Student: What is the target, and where does the binder sit on it?

Tutor: It is a Cupin 2 conserved barrel domain-containing protein from Actinomycetota. The site combines strands of the barrel with nearby loops, including a proline-rich tail. All structures here are computed, and every verdict on binding comes from a prediction rather than a measurement.

Student: The target sequence is: METKDLRDLVRFAEEGPRHGTVFESAHLWSEVVCLDRAQELGPIADPDSDGLCLLLAGQVAVQVGRGRRRLGQWGTVLVPAGSELTIRNASIEPAVILLVAAPPPTPRPISE

The starting nanobody, numbered sequentially rather than by an antibody scheme, is: EVQLVESGGGLVQPGGSLTLSCAASGFTFSVSSMAWYRQAPGKKRELVAGINGAGTTSYMDSVKGRFTISRDNAKNSVYLQMNSLRAEDTAVYYCARVVRGFGGIELYIHWGQGTLVTVSS

In silico complex, binder last:
Amino acid sequence: METKDLRDLVRFAEEGPRHGTVFESAHLWSEVVCLDRAQELGPIADPDSDGLCLLLAGQVAVQVGRGRRRLGQWGTVLVPAGSELTIRNASIEPAVILLVAAPPPTPRPISE
Amino acid sequence: EVQLVESGGGLVQPGGSLTLSCAASGFTFSVSSMAWYRQAPGKKRELVAGINGAGTTSYMDSVKGRFTISRDNAKNSVYLQMNSLRAEDTAVYYCARVVRGFGGIELYIHWGQGTLVTVSS
């Protein structure tokens, strides 16, 4: 049995978002993303995986494809495969987000 | 301390084959994403092939069908089989441990020292 306390993964940095991997298996991948004030994640799309975004602390503005909404604690959003996700912390309070993807993301070459 | 030690580089004729190997230590290999990157003189370092902890692979377009990335979790090793080599494959090849975020973005990379592959006509 594998367990983690997600609070042990909560870290912030001035240079940008901090990421902490929670679990990865054959079918599921997860990480904690920490956004200090004015930080953002994305835009980013996973072409093959559905994602779940759950706000654990703070407030953020999310965009999934063309849809936009503010999320507070316990707010969740589905990120369908191929849809772009952007998460922005426009608040002065830190934000902590759980991201889950199924299937797990694969390293991908940069398109150019 | 993360250590990545590549071997298997060398001089080869066009159409030839090479197998690159990378021995890893200092981290939990079986769940880590691993990759091979390469850098030709005067060019940016580029991702050639990746493999996640579950064994799922990806490749740059120009090497699909010619290169195969694989891993052996019992030996903490990752391999790159390179077939049908071309002059454009000449580069220093780097083994890498890649910490990936959502969508497969590169967050942090531990690099090996590199091994030179030269394909000359």

What does Leu107His in the binder's CDR3 do?

Tutor: The modelled interaction gets weaker. Leucine rests against target His19, whereas the histidine mutant cannot be placed reliably, so its contacts offer no explanation. The starting design remains the template, the best design so far, on which each mutant is built.

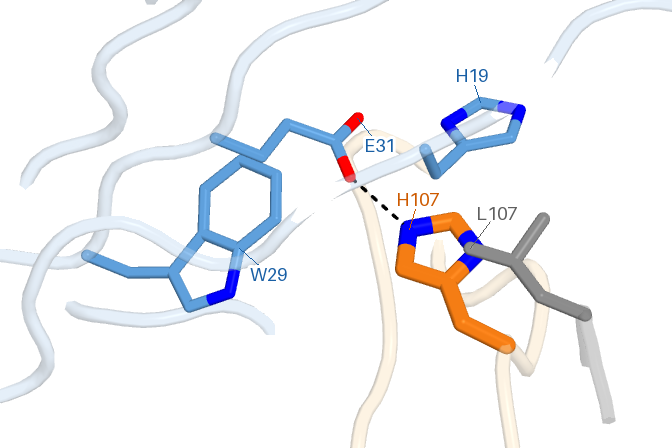
Leu107His near target His19, Trp29 and Glu31, with the old side chain gray, the new one orange and target residues blue. Here and below, any dashes link polar atoms that lie close in one sampled model; the text follows the consensus of the predictions, so the two can differ.

Student: What about Arg100Pro, also in CDR3?

Tutor: The modelled interaction becomes much stronger. Arginine lay against target Pro107; with proline, the backbone hydrogen-bonds to target Trp29. Binder Asn52 also gains a hydrogen bond to target Thr106, while binder Thr56 loses its packing there. Proline restricts the backbone and may hold the loop in a suitable shape. This mutant becomes the template.

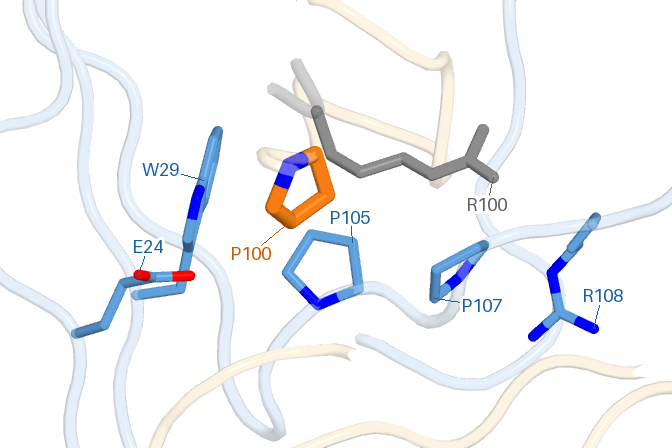
Arg100Pro with target Trp29, Pro105 and Pro107.

Student: And Phe102Trp, further along that loop?

Tutor: It weakens the predicted interaction. Phenylalanine sits in a largely hydrophobic pocket of target Trp29, Ile44, Gly51, Val79, Leu85, Leu99 and Ala101, its backbone hydrogen-bonded to Glu31. Tryptophan reaches target Asp46 and bonds to the Ile44 backbone, but loses Leu99 and the Glu31 bond. The larger ring probably fits less well.

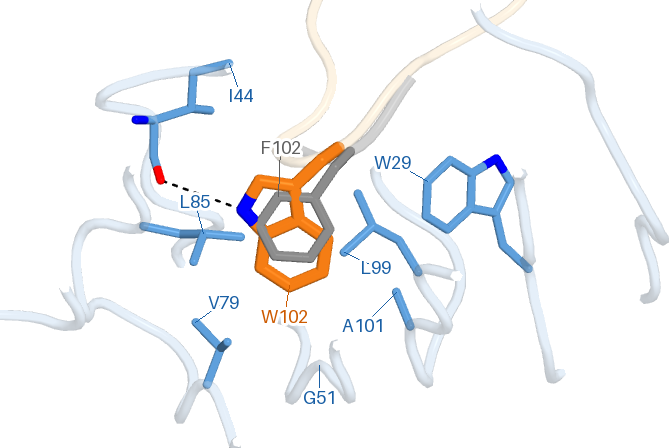
Phe102Trp among target Trp29, Ile44, Val79, Leu85 and Leu99.

Student: How does Asn52Leu in CDR2 fare?

Tutor: The modelled interaction is weaker. Asparagine hydrogen-bonds to target Thr106 and the Pro104 backbone, which leucine's side chain cannot do. Binder Leu47 and Ser58 also lose contacts with the tail, and new CDR3 contacts with target Arg108 apparently do not compensate.

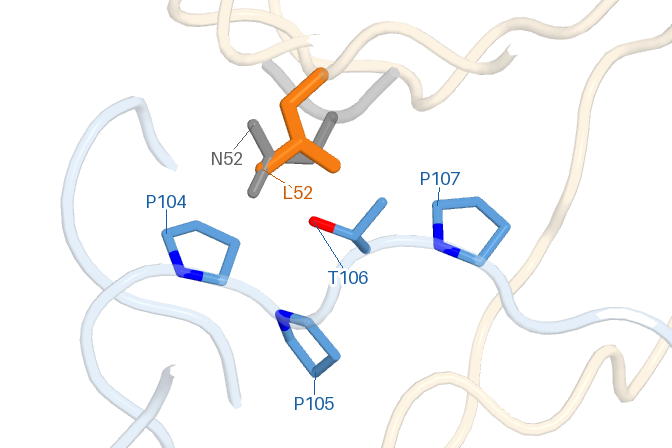
Asn52Leu beside target Pro104, Pro105, Thr106 and Pro107.

Student: What happens with Gly104Val in CDR3?

Tutor: The predicted interaction gets far weaker. Glycine only grazes target Asp46 and the tail, and the valine mutant has no dependable placement. The loop may need glycine's small size or backbone freedom, though contacts cannot confirm that.

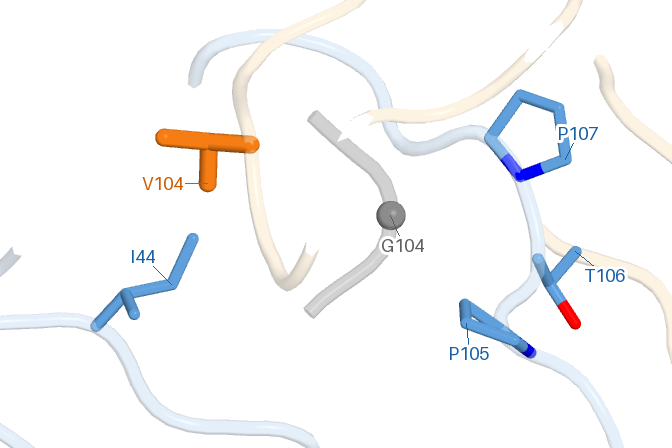
Gly104Val laid onto the template's pose, with target Ile44, Pro105, Thr106 and Pro107.

Student: And Ser33Leu in CDR1?

Tutor: The modelled interaction stays about the same. Leucine keeps serine's contact with target Pro107 and adds Thr106. Elsewhere, gains and losses seem to cancel: binder Thr56 and Pro100 gain packing, Met60 and Val98 lose some, and Asn52 loses its bond to target Thr106. The template keeps serine.

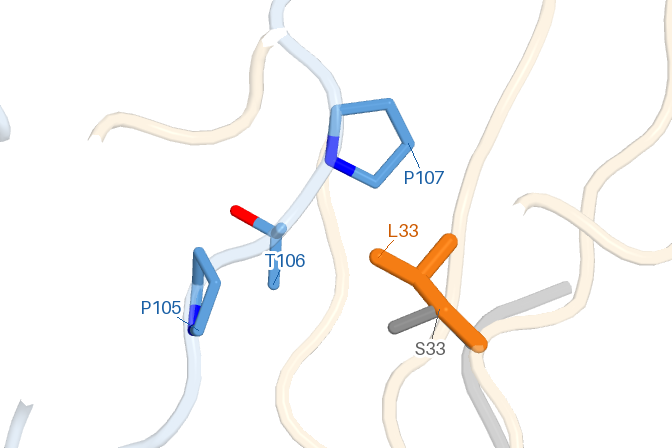
Ser33Leu with target Pro105, Thr106 and Pro107.

Student: What does Ile105Asp do in CDR3?

Tutor: It makes the modelled interaction weaker. Isoleucine leans on target Ile44, which aspartate hardly reaches, and binder Phe102 loses its backbone bond to target Glu31. Binder Asp61 also ends up near the like-charged target Glu112. A carboxylate is probably a poor partner for the hydrophobic Ile44.

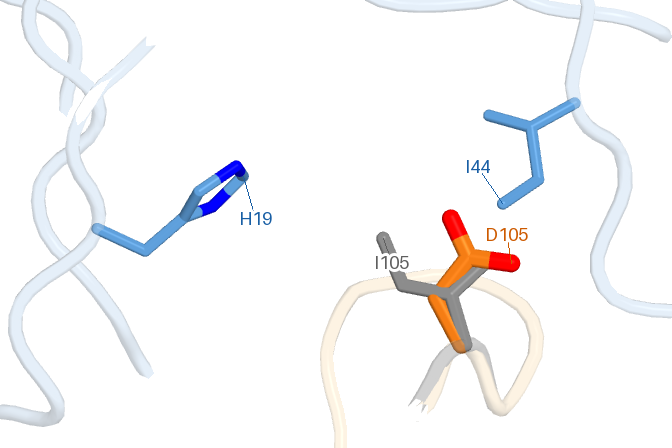
Ile105Asp near target His19 and Ile44.

Student: What about Asn52Phe in CDR2?

Tutor: The predicted interaction weakens. The ring meets target Pro107, but asparagine's hydrogen bonds vanish and the binder shifts. It gains contacts with target Thr21, Ala26 and Pro105, while its framework Leu47 comes off the tail. Together with the leucine mutant, this suggests that position 52 needs a compact hydrogen-bonding group.

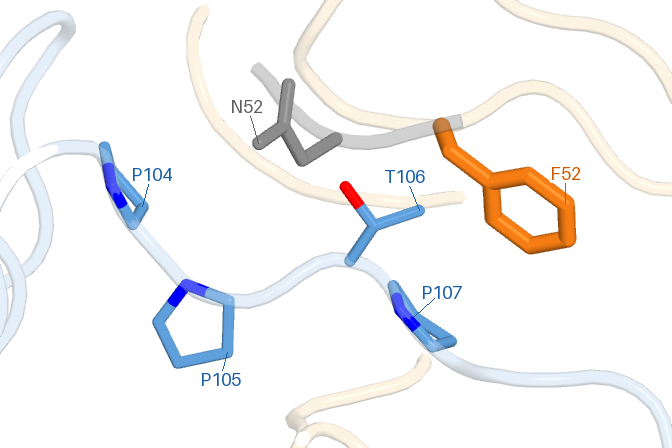
Asn52Phe beside target Pro104, Pro105, Thr106 and Pro107.

Student: And Val31Lys in CDR1?

Tutor: Predicted binding is essentially unchanged. Valine touches target Ser25, while lysine only skims target Glu2 and Glu24. Opposite charges are nearby, but no salt bridge appears. Valine stays.

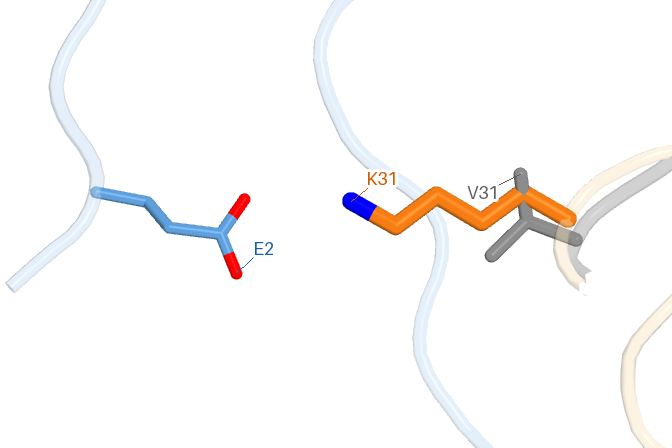
Val31Lys near target Glu2, with the old binder laid onto the new pose.

Student: How about Gly101Tyr in CDR3?

Tutor: The modelled interaction is much weaker. Glycine makes only faint contact with target Trp29, Glu31 and Pro105, and the mutant's position on the target is uncertain. Plausibly there is no room for another ring just before binder Phe102 enters its pocket.

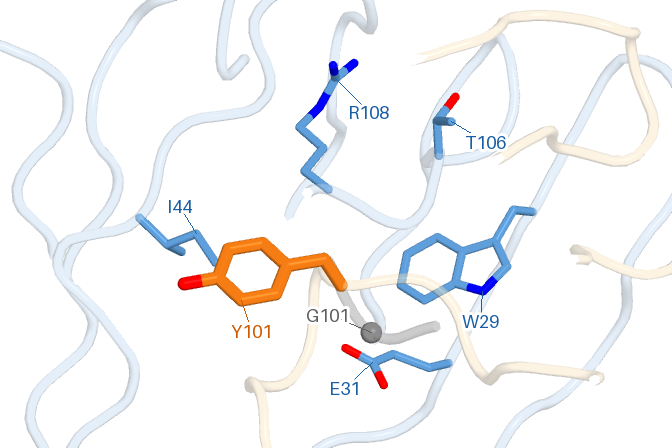
Gly101Tyr laid onto the template's pose, with target Trp29, Glu31 and Ile44.

Student: What follows from Glu106Val in the same loop?

Tutor: The modelled interaction gets stronger. Glutamate merely brushed target Arg108, despite their opposite charges. Valine settles against target Pro107, and binder Gly104 gains a backbone-to-backbone hydrogen bond with Arg108. A small nonpolar side chain seems to suit the proline ring, and this substitution joins the template.

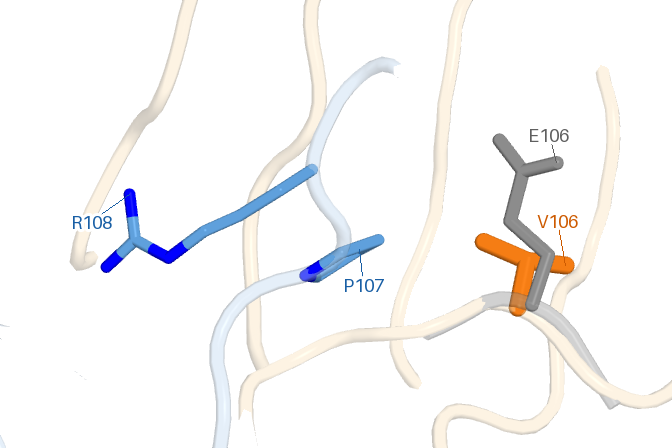
Glu106Val with target Pro107 and Arg108.

Student: And Thr56Ser in CDR2?

Tutor: It strengthens the predicted interaction. Threonine scarcely met target Asp48 and Thr106, whereas serine both packs against Thr106 and hydrogen-bonds to it. Binder Asn52 gains a bond to the target Pro105 backbone, and binder Pro100 now contacts target Pro107. Removing the methyl group may let the hydroxyl approach more closely. The template takes this substitution too.

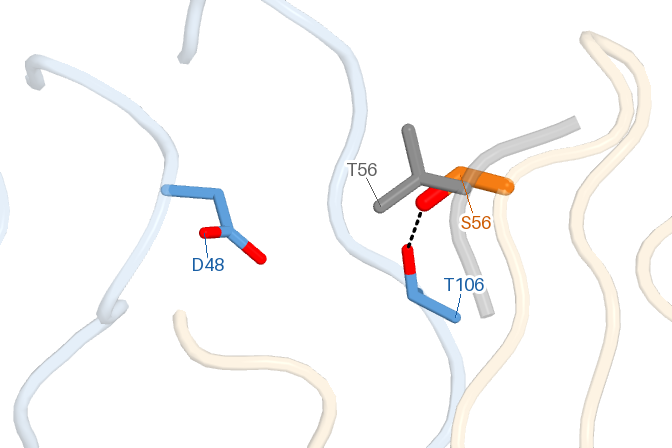
Thr56Ser with target Asp48 and Thr106.

Student: What does Phe102Trp do on this template?

Tutor: The modelled interaction again gets weaker. This time tryptophan keeps all of phenylalanine's partners, including target Glu31, and adds Asp46 and a bond to the Ile44 backbone. Only binder Leu47's contact with target Pro107 is lost, so the contacts explain little. An overfilled pocket would fit both tryptophan results.

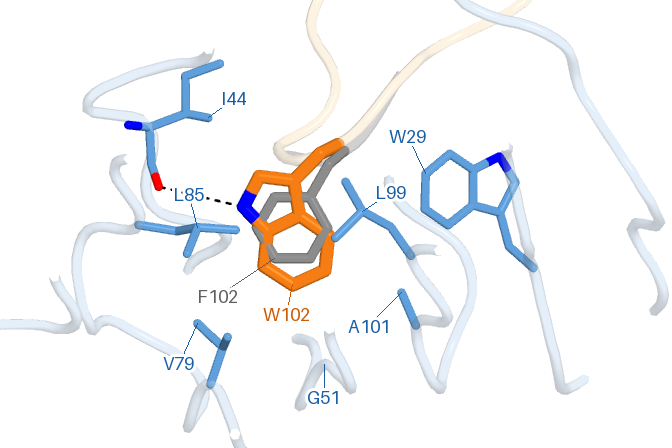
Phe102Trp among target Trp29, Ile44, Val79, Leu85 and Leu99.

Student: What about Gly50Tyr in CDR2?

Tutor: The predicted interaction weakens sharply. Tyrosine presses on target Thr106 and Pro107, which glycine only grazed. However, binder Ser33 loses target Pro107, and binder Leu47 loses target Arg108 and Pro109, although binder Ala54 gains target Ala26. The ring probably crowds the tail out of its resting place.

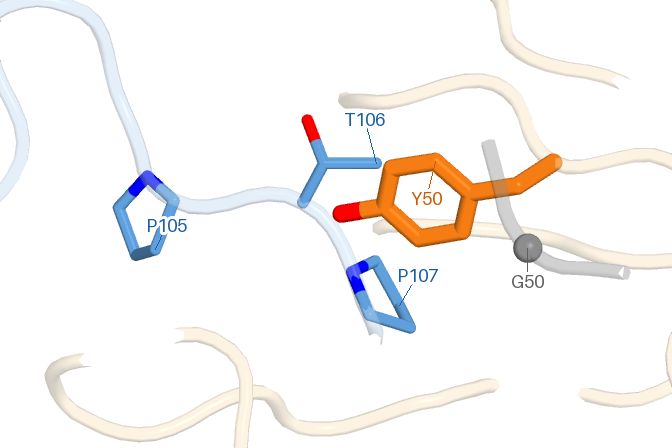
Gly50Tyr beside target Pro105, Thr106 and Pro107.

Student: And Ser58Trp, also in CDR2?

Tutor: The modelled interaction holds about level. Tryptophan gives up serine's bond to the target Pro107 backbone, keeps Arg108 and adds Pro109. Binder Ile105 gains target Ile110, while binder Leu47, Met60 and Pro100 lose tail contacts. It looks like an even trade, and serine stays.

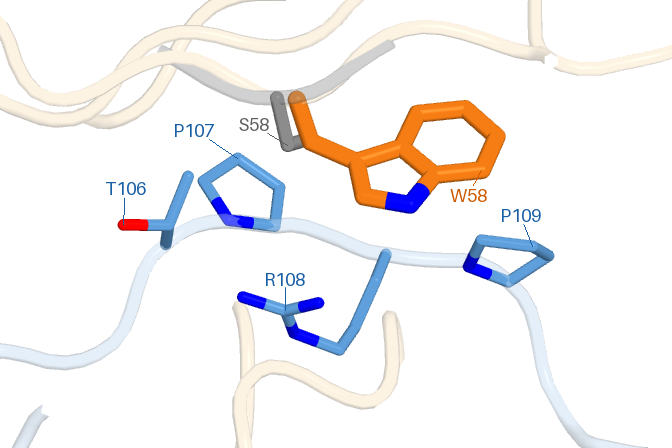
Ser58Trp with target Pro107, Arg108 and Pro109.

Student: How does Val31His in CDR1 compare?

Tutor: There is no real change in predicted binding. Both side chains make only glancing contact with target Glu24. As with lysine, the position seems too peripheral to matter much, and the template keeps valine.

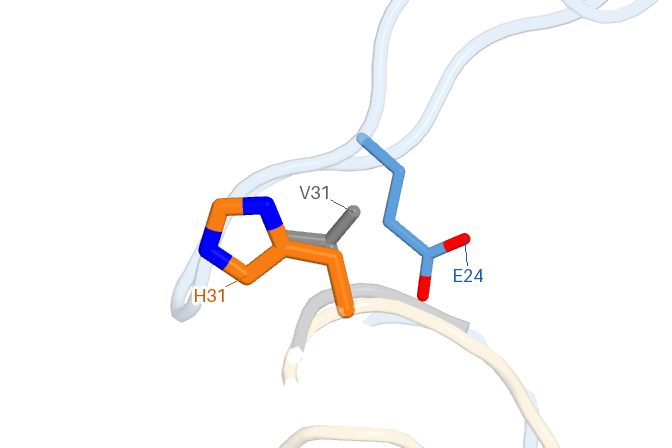
Val31His near target Glu24.

Student: And Gly50Thr in CDR2?

Tutor: The modelled interaction gets weaker. Unlike glycine, threonine packs against target Pro107 and bonds to its backbone, but binder Ser58 loses its own bond there, and binder Leu47 and Met60 lose tail contacts. The penalty is smaller than with tyrosine, consistent with added bulk displacing the tail.

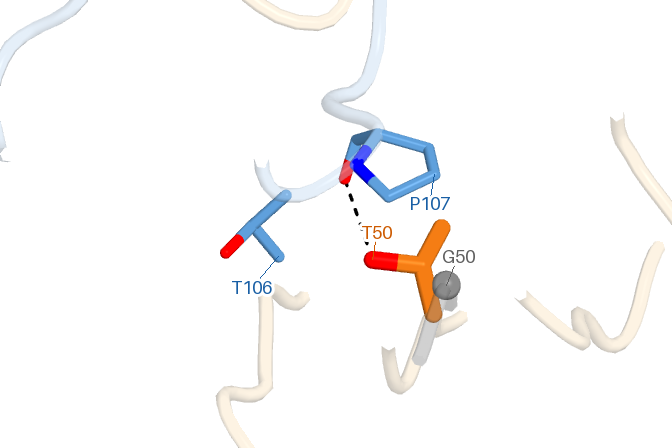
Gly50Thr beside target Thr106 and Pro107.

Student: Which design comes out best overall?

Tutor: The one carrying Arg100Pro, Glu106Val and Thr56Ser. Its modelled interaction is much stronger than the starting design's, and its interface is predicted with confidence. Its sequence is: EVQLVESGGGLVQPGGSLTLSCAASGFTFSVSSMAWYRQAPGKKRELVAGINGAGSTSYMDSVKGRFTISRDNAKNSVYLQMNSLRAEDTAVYYCARVVPGFGGIVLYIHWGQGTLVTVSS

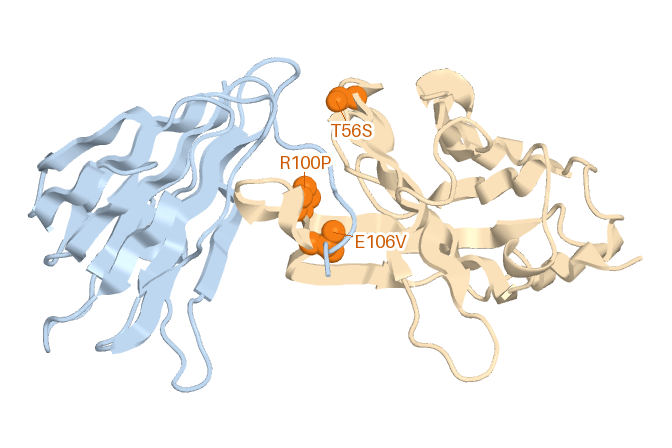
The whole final complex, with the target pale blue, the binder pale orange and the side chains changed by Thr56Ser, Arg100Pro and Glu106Val as orange spheres.

Student: So what does this target want from a binder?

Tutor: At the barrel, the predictions favor binder Phe102 in the hydrophobic pocket, supported by nonpolar Ile105 and Leu107 against target Ile44 and His19. In the surrounding CDR3, they favor proline at 100 and glycines at 101 and 104, probably for the loop shape these allow.

Along the target's tail, they favor small hydrogen-bonding side chains, binder Asn52 and Ser56. Binder Ser58 bonds there too, though tryptophan is tolerated. Binder Leu47, Val98, Pro100 and Val106 supply nonpolar surface around target Pro107, while binder Gly50 appears to leave it room.

In the binder, the predictions argue against tryptophan at 102, added bulk at those glycines, hydrophobic replacements at 52, aspartate at 105 and histidine at 107. They also suggest judging each substitution across the whole interface, since a side chain that gains contacts can cost its neighbours theirs.